The target is a bacterial molecular chaperone of the TorD family: MVNEQTLNLLSAAAEWRLISLLLACPRGDWRPQIAALADEVRDEPLRRAAAAMALEASEGLYHTTFGPGGPAAPREVSHREYVVPGQSLAELLAYYEVFAFHSAIDEPPDHVAVEVDFMAYLCVKQAYAVSRGDQEQSDVAADAARRFVDDHLASIAEPLAKSLAGSGIAYLRLAADSLLRRVGPPRYVVPATGSALPVLLPDESSFACDAAIADDRLPGKPSR

The starting binder is a nanobody, numbered sequentially along its chain: EVQLLESGGGEVQPGGSLRLSCAASGFTISDSTMSWYRQAPGKQREWVSVILPTGSTSYAESVKGRFTISRDNAKNTLYLQMSSLRAEDTAVYYCARLQISGDGTPSYSWGQGTLVTVKP

Here is the predicted structure of the unmutated complex.
Amino acid sequence: MVNEQTLNLLSAAAEWRLISLLLACPRGDWRPQIAALADEVRDEPLRRAAAAMALEASEGLYHTTFGPGGPAAPREVSHREYVVPGQSLAELLAYYEVFAFHSAIDEPPDHVAVEVDFMAYLCVKQAYAVSRGDQEQSDVAADAARRFVDDHLASIAEPLAKSLAGSGIAYLRLAADSLLRRVGPPRYVVPATGSALPVLLPDESSFACDAAIADDRLPGKPSR
Amino acid sequence: EVQLLESGGGEVQPGGSLRLSCAASGFTISDSTMSWYRQAPGKQREWVSVILPTGSTSYAESVKGRFTISRDNAKNTLYLQMSSLRAEDTAVYYCARLQISGDGTPSYSWGQGTLVTVKP
């Protein structure tokens, strides 16, 4: 027997998967996949994005939009100027391994399409756990999804939507807006007036952790 | 207690090679995501390489083809083999352990670093 929570989670997974495919390079046999997902999705802006993709998308358009010199940057690292270069990549790889996620998208682990595909994956894991009556596993996946958004995906969503707003490419604008609506703005602050507020850097965090956490506890870090 | 002790740094000429070691204690190295980072004087610390529990590896673009991360599970030791060294590789190199708990909470442990100097 399939309950309403399971169906809601699978619907959410379809929405995340559609956003991922809209933001991925349109290679291979993408048209049937987009059409099938659009049929499962109730969200009207996403349905419009799928319809627009059928008319607008090509590999060439993707590369001029997201490639060097294009208006938009699809990778998290491009939006994390004040974080240790590459630390996000190591964290993303660790997340994907812990949850046994294997992306089919041939892009770096911090590409927006890959990060969004992981959200779809976590929604499916939540749905499966709920369907088995395993609320603890469902809660674990939900907590991981929330943290993943806060630590990684939210850093991309707003800058991407801003970059694509003036592009004239309707399906990408609609996809990026749909992503931003779901994940919200970056959780760190970049000052508007020239110098960025510092984000926690690994060397500063490492020094502070070594010096400030000589005891075996950190506030809110029970794994230590 | 978790400890990470780096060694193997030193002076080397351009084009030379060094092998860094990171002896781990307090945990099993093959159960964690292990990384190398580096920090040049006056610059931000940057990621160099990672090895996952599965053995899969990844590298920063600046070191691909020149550096190799590996581990010896019997010695509980992480390695970074560096070759074709350049002046821009001069930095303090740090070993790091990353754990992601089931709820997605990251936990980092850092070594004290070992200095690599590539003299012009």
């Amino acid at each position: 027997m399939v309950n309403e929570q399971t169906l809601n989670l699978l619907s959410a997974a379809a929405e995340w998967r559609l956003i991922s495919l809209l933001l991925a390079c349109p290679r291979g046999d993408w048209r049937p996949q987009i059409a099938a997902l659009a049929d499962e999705v109730r969200d009207e802006p996403l349905r419009r994005a799928a319809a627009a993709m059928a008319l607008e998308a090509s590999e060439g358009l993707y590369h001029t939009t997201f490639g060097p010199g294009g208006p938009a940057a699809p990778r998290e690292v491009s939006h994390r100027e004040y974080v240790v270069p590459g630390q996000s990549l190591a964290e993303l790889l660790a997340y994907y391994e812990v949850f046994a996620f294997h992306s089919a998208i041939d892009e770096p682990p911090d590409h927006v399409a890959v990060e969004v595909d992981f959200m779809a994956y976590l929604c499916v894991k939540q749905a499966y756990a709920v369907s088995r009556g395993d609320q603890e596993q469902s809660d674990v996946a939900a907590d991981a999804a929330r943290r993943f958004v806060d630590d990684h995906l939210a850093s991309i969503a707003e800058p991407l939507a801003k970059s694509l707003a003036g592009s004239g490419i309707a399906y990408l604008r609609l996809a990026a807006d749909s992503l931003l609506r779901r994940v919200g703005p970056p959780r760190y602050v970049v000052p508007a007036t020239g110098s960025a507020l510092p984000v926690l850097l690994p060397d500063e965090s490492s020094f502070a952790c070594d010096a400030a956490i000589a005891d075996d506890r950190l506030p809110g870090k029970p794994s230590r | 207690e978790v400890q990470l002790l780096e060694s193997g740094g030193g002076e080397v000429q351009p084009g030379g090679s060094l092998r860094l070691s990171c002896a781990a204690s307090g945990f099993t190295i093959s159960d964690s995501t292990m990384s190398w980072y580096r920090q040049a004087p006056g610059k931000q610390r940057e990621w160099v390489s990672v090895i996952l529990p599965t053995g899969s590896t990844s590298y920063a673009e600046s070191v691909k083809g020149r550096f190799t991360i590996s581990r010896d599970n019997a010695k509980n030791t992480l390695y970074l083999q560096m070759s074709s060294l350049r002046a821009e590789d001069t930095a303090v190199y740090y070993c790091a352990r990353l754990q992601i708990s089931g709820d997605g909470t990251p936990s980092y442990s850092w070594g004290q670093g070992t200095l690599v100097t590539v003299k012009p």

All the structures and binding effects described here are computed rather than measured.

The first variant changes D to Q at position 103, in the binder's CDR3 loop, where the aspartate only grazes the target's V140, D143, A144 and R147. Would it be expected to bind better or worse than the starting design?

Prediction: worse, so the starting design remains the current lead. The variant has no reliably modelled pose. Glutamine's extra length may be awkward here, but such faint starting contacts explain little.

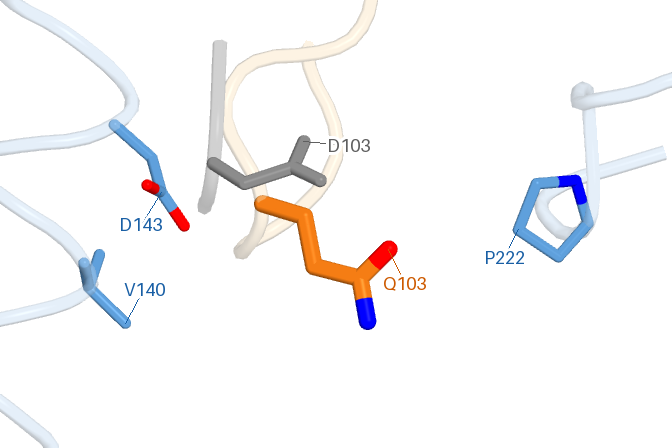
D to Q at position 103, with the old side chain in gray, the new one in orange, and target residues V140, D143 and P222 in blue. Dashes in these pictures mark polar contacts in a single prediction; the text follows the consensus of the predictions, so the two can differ.

Also in CDR3, I100 rests against A94, Y95 and V98 on a target helix. Where does I to W at position 100 land relative to the current lead?

Prediction: far below it. No convincing bound arrangement emerges. Tryptophan is hydrophobic too, but its broad, rigid rings are probably too much for a patch that accommodates isoleucine.

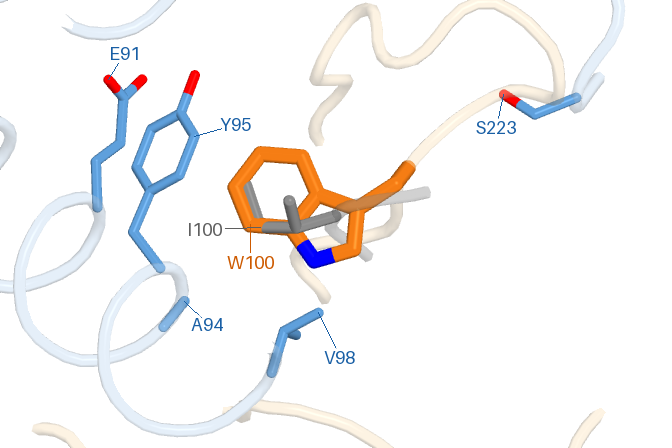
I to W at position 100, overlaid on the earlier pose near target residues A94, Y95 and V98.

In CDR2, T54 lies against the target's E97 and hydrogen bonds to it through both backbone and side chain. Does T to S at position 54 weaken the modelled interaction?

Prediction: no, it tightens greatly, and this variant becomes the current lead. Serine keeps the hydrogen bonds but gives up the packing against E97, and the binder shifts. Shedding threonine's methyl group may let the loop settle more comfortably while the hydroxyl still serves the glutamate.

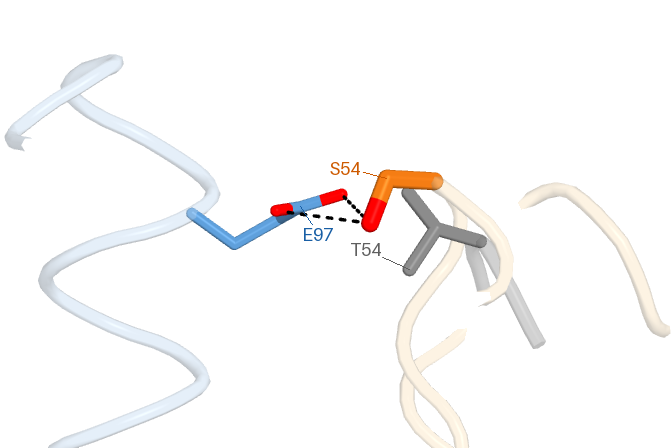
T to S at position 54, beside target residue E97.

The binder's L98, in CDR3, nestles against the target's E91 and A94. How would you characterise the outcome of L to R at position 98?

Prediction: severely impaired binding. The complex cannot be modelled with confidence. Although arginine could in principle pair with E91, this spot probably needs compact nonpolar packing, which a long, charged side chain supplies poorly.

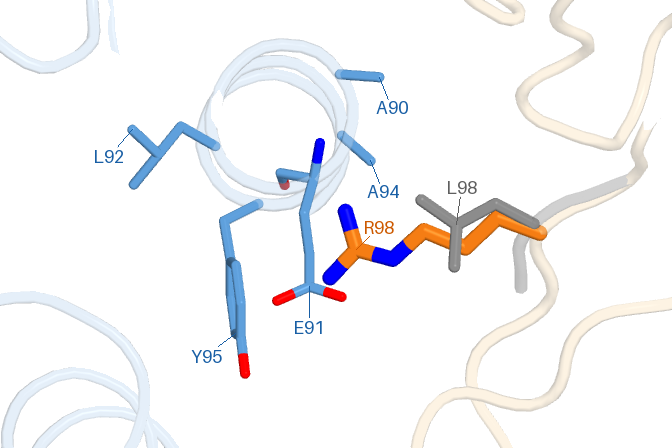
L to R at position 98, overlaid on the earlier pose near target residues E91, A94 and Y95.

Further along CDR3, P106 makes only glancing contact with the target's E91, Y95 and R147. Would a variant with P to F at position 106 bind better or worse than the current lead?

Prediction: much worse. Phenylalanine does press against E91 and Y95, but the binder moves and its L98 loses contact with the target's A94. A stiff aromatic ring in these partly charged surroundings seems to gain its contacts at the expense of existing ones.

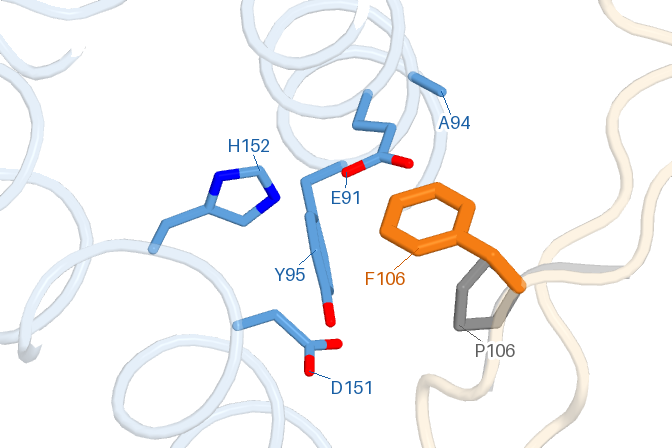
P to F at position 106, shown in the new pose with target residues E91, A94, Y95 and D151.

Next door, the binder's T105 touches the target's R147 and forms a hydrogen bond with it. Where does T to W at position 105 land against the current lead?

Prediction: far below it, with no trustworthy pose to inspect. The likely cost is trading a small hydroxyl, suited to arginine, for a bulky ring that cannot accept the same hydrogen bond.

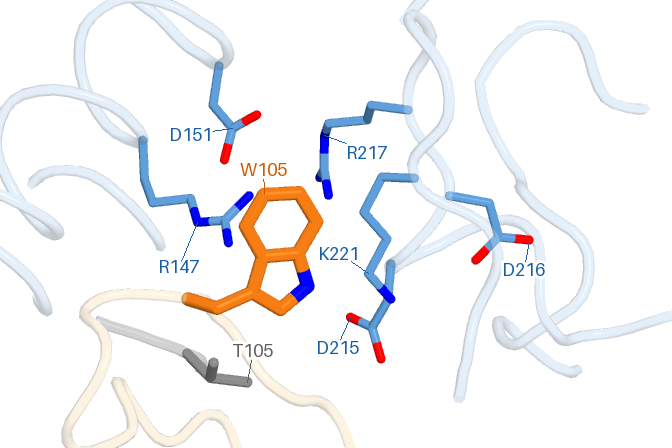
T to W at position 105, with target residues including R147 and D151.

Over in CDR1, T33 sits against the target's A94. Does T to S at position 33 weaken the computed interaction?

Prediction: no, it strengthens it, and S33 joins S54 in the current lead. The pose adjusts, leaving serine only brushing A94. Less contact can evidently be an advantage, perhaps because threonine's methyl group crowds the target helix.

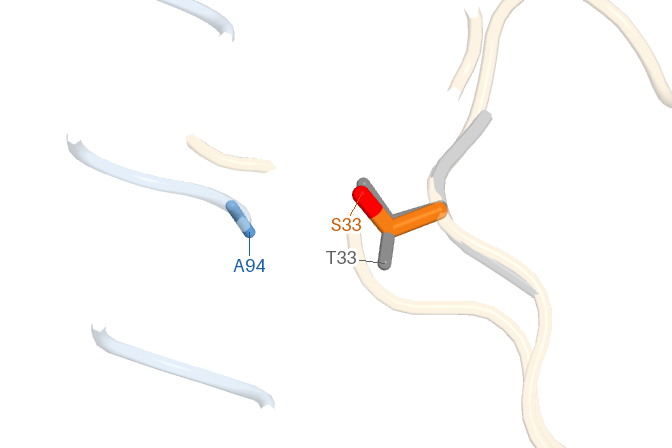
T to S at position 33, shown in the new pose beside target residue A94.

In this lead, the binder's L98 still leans on the target's E91 and A94. What is the binding outcome of L to G at position 98?

Prediction: greatly impaired binding. The nanobody adopts a different pose, in which G98 just skims the target's L55. Glycine removes the side chain and loosens the backbone, so the result suggests that leucine helps hold the binder in place on the helix.

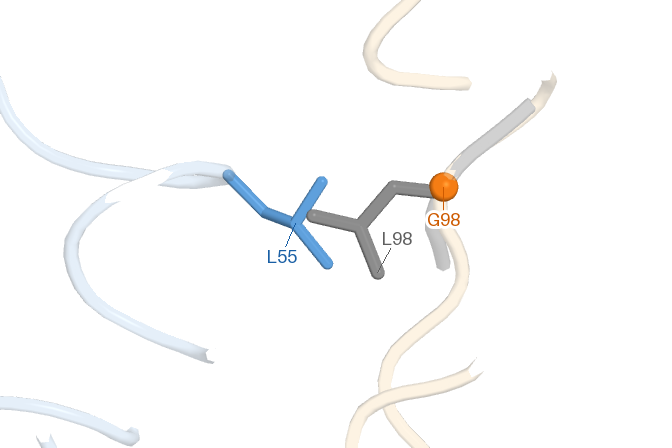
L to G at position 98, shown in the new pose with target residue L55.

Another replacement for the same leucine, beside the target's E91 and A94, is L to Y at position 98. Would this variant bind better or worse than the current lead?

Prediction: worse. Tyrosine maintains both contacts, and in the shifted pose the binder's P106 meets the target's R147. However, backbone hydrogen bonds disappear between binder D103 and target A144, and between binder G104 and target Y95. The larger ring apparently preserves local packing while displacing the rest of CDR3.

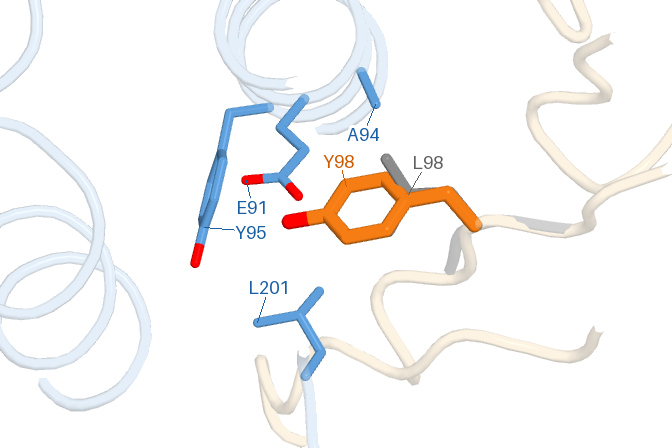
L to Y at position 98, shown in the new pose with target residues E91, A94 and Y95.

Late in CDR3, Y108 both packs against and hydrogen bonds with the target's Q87 and E91. Where does Y to S at position 108 rank relative to the current lead?

Prediction: far below it. The binder's placement becomes uncertain. Serine retains a hydroxyl, but it is probably too short to reach the same partners, and it has no ring to lay against them.

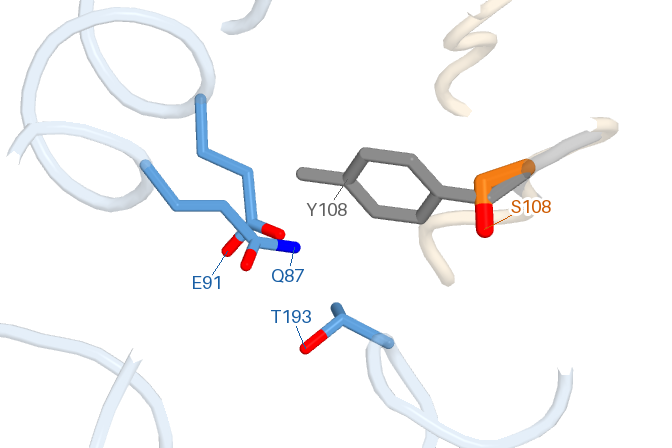
Y to S at position 108, overlaid on the earlier pose near target residues Q87 and E91.

Back in CDR1, S33 makes only light contact with the target's A94. Does S to N at position 33 weaken the modelled interaction?

Prediction: yes, by a lot. Asparagine packs more fully against A94, but the binder shifts and its D103 loses the backbone hydrogen bond to the target's A144. Added bulk in CDR1 may therefore disturb a contact made by a different loop.

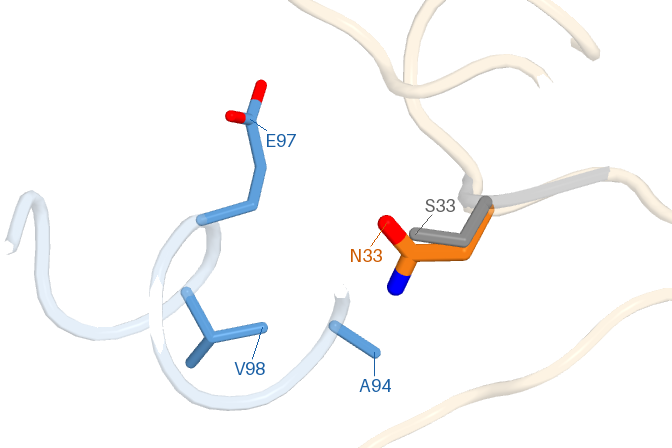
S to N at position 33, shown in the new pose with target residues A94, E97 and V98.

The replacement S to Y at position 33 puts an aromatic ring where the binder's serine grazes the target's A94. How would you describe its effect?

Prediction: sharply impaired binding. No dependable pose is available to show contacts, but a reasonable inference is that tyrosine cannot fit so close to the helix.

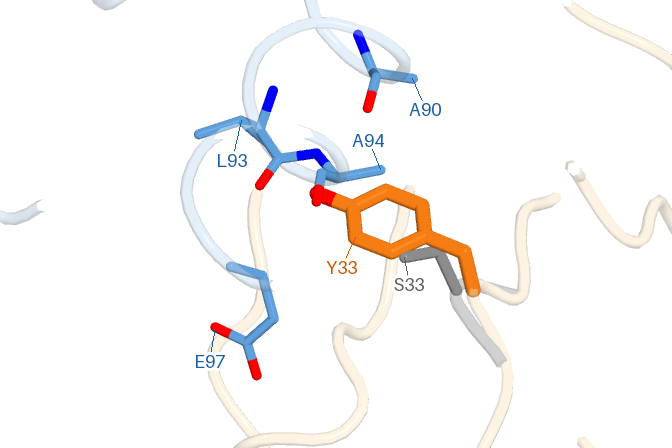
S to Y at position 33, overlaid on the earlier pose near target residues A90, L93, A94 and E97.

In CDR3, G104 uses its backbone to hydrogen bond with the target's Y95. Would the variant with G to R at position 104 bind the target better or worse than the current lead?

Prediction: much worse. The binder shifts, that bond goes, and arginine scarcely reaches the target's D143 and R147. The binder's L98 and I100 also lose their packing on target A94 and V98 respectively, and its D103 loses the backbone bond to A144. Glycine probably permits a loop shape that arginine cannot sustain.

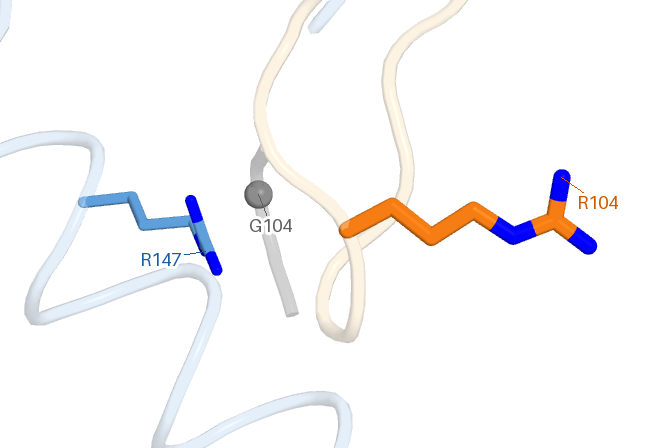
G to R at position 104, shown in the new pose with target residue R147.

The binder's Y108 meets the target's Q87 and E91 through packing and hydrogen bonds, and Y to F at position 108 removes only its hydroxyl. Where does this variant land relative to the current lead?

Prediction: far below it, without a well-defined pose. The result points to the hydroxyl's hydrogen bonds as important. Taken with the serine variant, it suggests that this site needs both the polar tip and the ring that positions it.

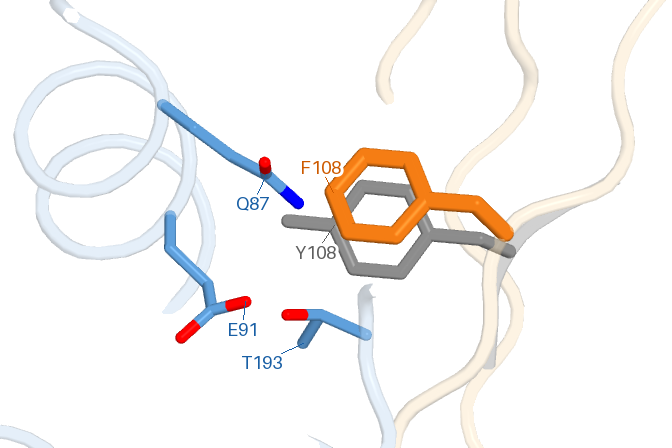
Y to F at position 108, overlaid on the earlier pose near target residues Q87 and E91.

The replacement S to A at position 33 keeps the binder's side chain small where it brushes the target's A94. Does it weaken the computed interaction?

Prediction: yes, substantially. The pose shifts, yet alanine touches A94 just as lightly, so the contacts do not explain the drop. Serine's hydroxyl might support the loop's shape or interact with water.

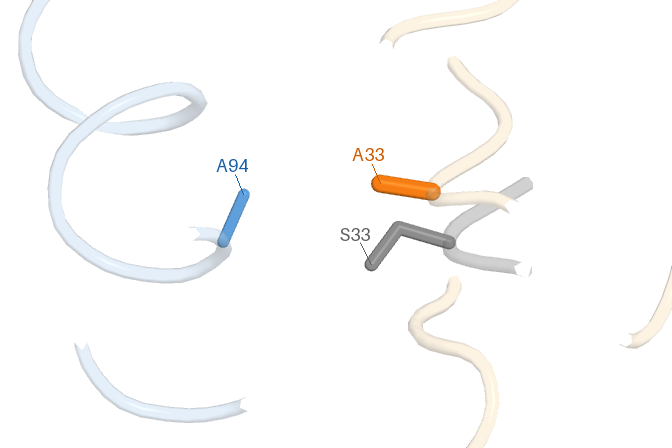
S to A at position 33, beside target residue A94.

In the current lead, the binder's P106 lies just within reach of the target's E91, Y95 and D151. What is the binding outcome of P to K at position 106?

Prediction: improved binding, and K106 is carried forward with S33 and S54. Lysine packs against E91 and D151 and forms salt bridges with both. The pose shifts and the binder's I100 loses contact with the target's V98, but the charge pairing appears to outweigh that. Unlike phenylalanine, a flexible, positive side chain complements these acidic neighbours.

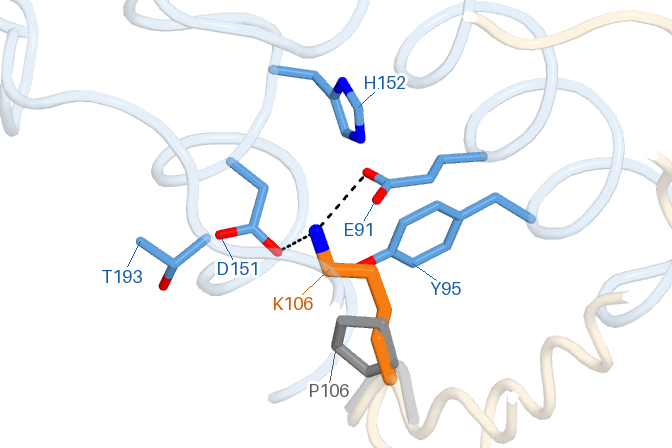
P to K at position 106, with target residues E91, Y95, D151 and H152.

The binder's D103 now makes backbone hydrogen bonds to the target's A144 and R147 and a salt bridge with R147, while lying near the similarly negative D143. Would a variant carrying D to S at position 103 bind better or worse than the current lead?

Prediction: neither, as binding is about the same, and D103 stays. In a shifted pose, serine keeps the backbone bonds and exchanges the salt bridge for a hydrogen bond to R147. Losing that attraction may be offset by removing the repulsion from D143.

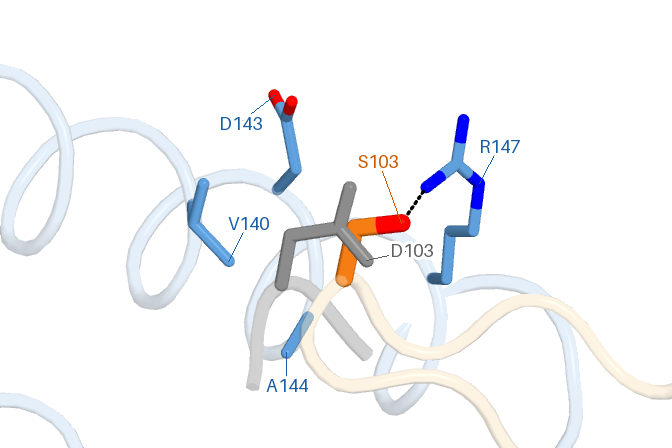
D to S at position 103, with target residues V140, D143, A144 and R147.

The best design overall combines T to S at position 33, T to S at position 54 and P to K at position 106. It is predicted to bind far better than the start, and its interface is modelled with confidence.

Its sequence is: EVQLLESGGGEVQPGGSLRLSCAASGFTISDSSMSWYRQAPGKQREWVSVILPSGSTSYAESVKGRFTISRDNAKNTLYLQMSSLRAEDTAVYYCARLQISGDGTKSYSWGQGTLVTVKP

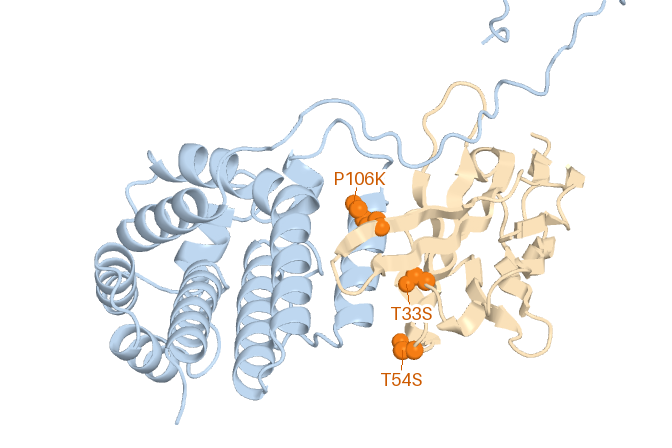
The final complex, with the target in pale blue, the binder in pale orange and the side chains that differ from the start as orange spheres.

So what does this target want from a binder? The predictions favor a close fit along the target helix from Q87 to V98. Medium-sized aliphatic residues, the binder's L98 and I100, cover the area around target A94, while binder Y108 offers both ring and hydroxyl to Q87 and E91. The framework, including Y37 and W47, holds the stretch from target V84 to A90, although no variant tests those contacts.

Around that core, the predictions favor serine at binder position 54 to hydrogen bond with target E97, serine at 33 for a small polar presence, and lysine at 106 to bridge target E91 and D151. Glycine at 104 and threonine at 105 are best retained on the limited evidence here, and position 103 accepts a short polar residue, either aspartate or serine.

The predictions disfavor large side chains at binder positions 33, 100, 104 and 105, phenylalanine at 106, and arginine, glycine or tyrosine in place of L98. Trimming has limits too: removing a methyl group at 33 or 54 improves modelled binding, while removing the hydroxyl at 33 or 108 costs a great deal.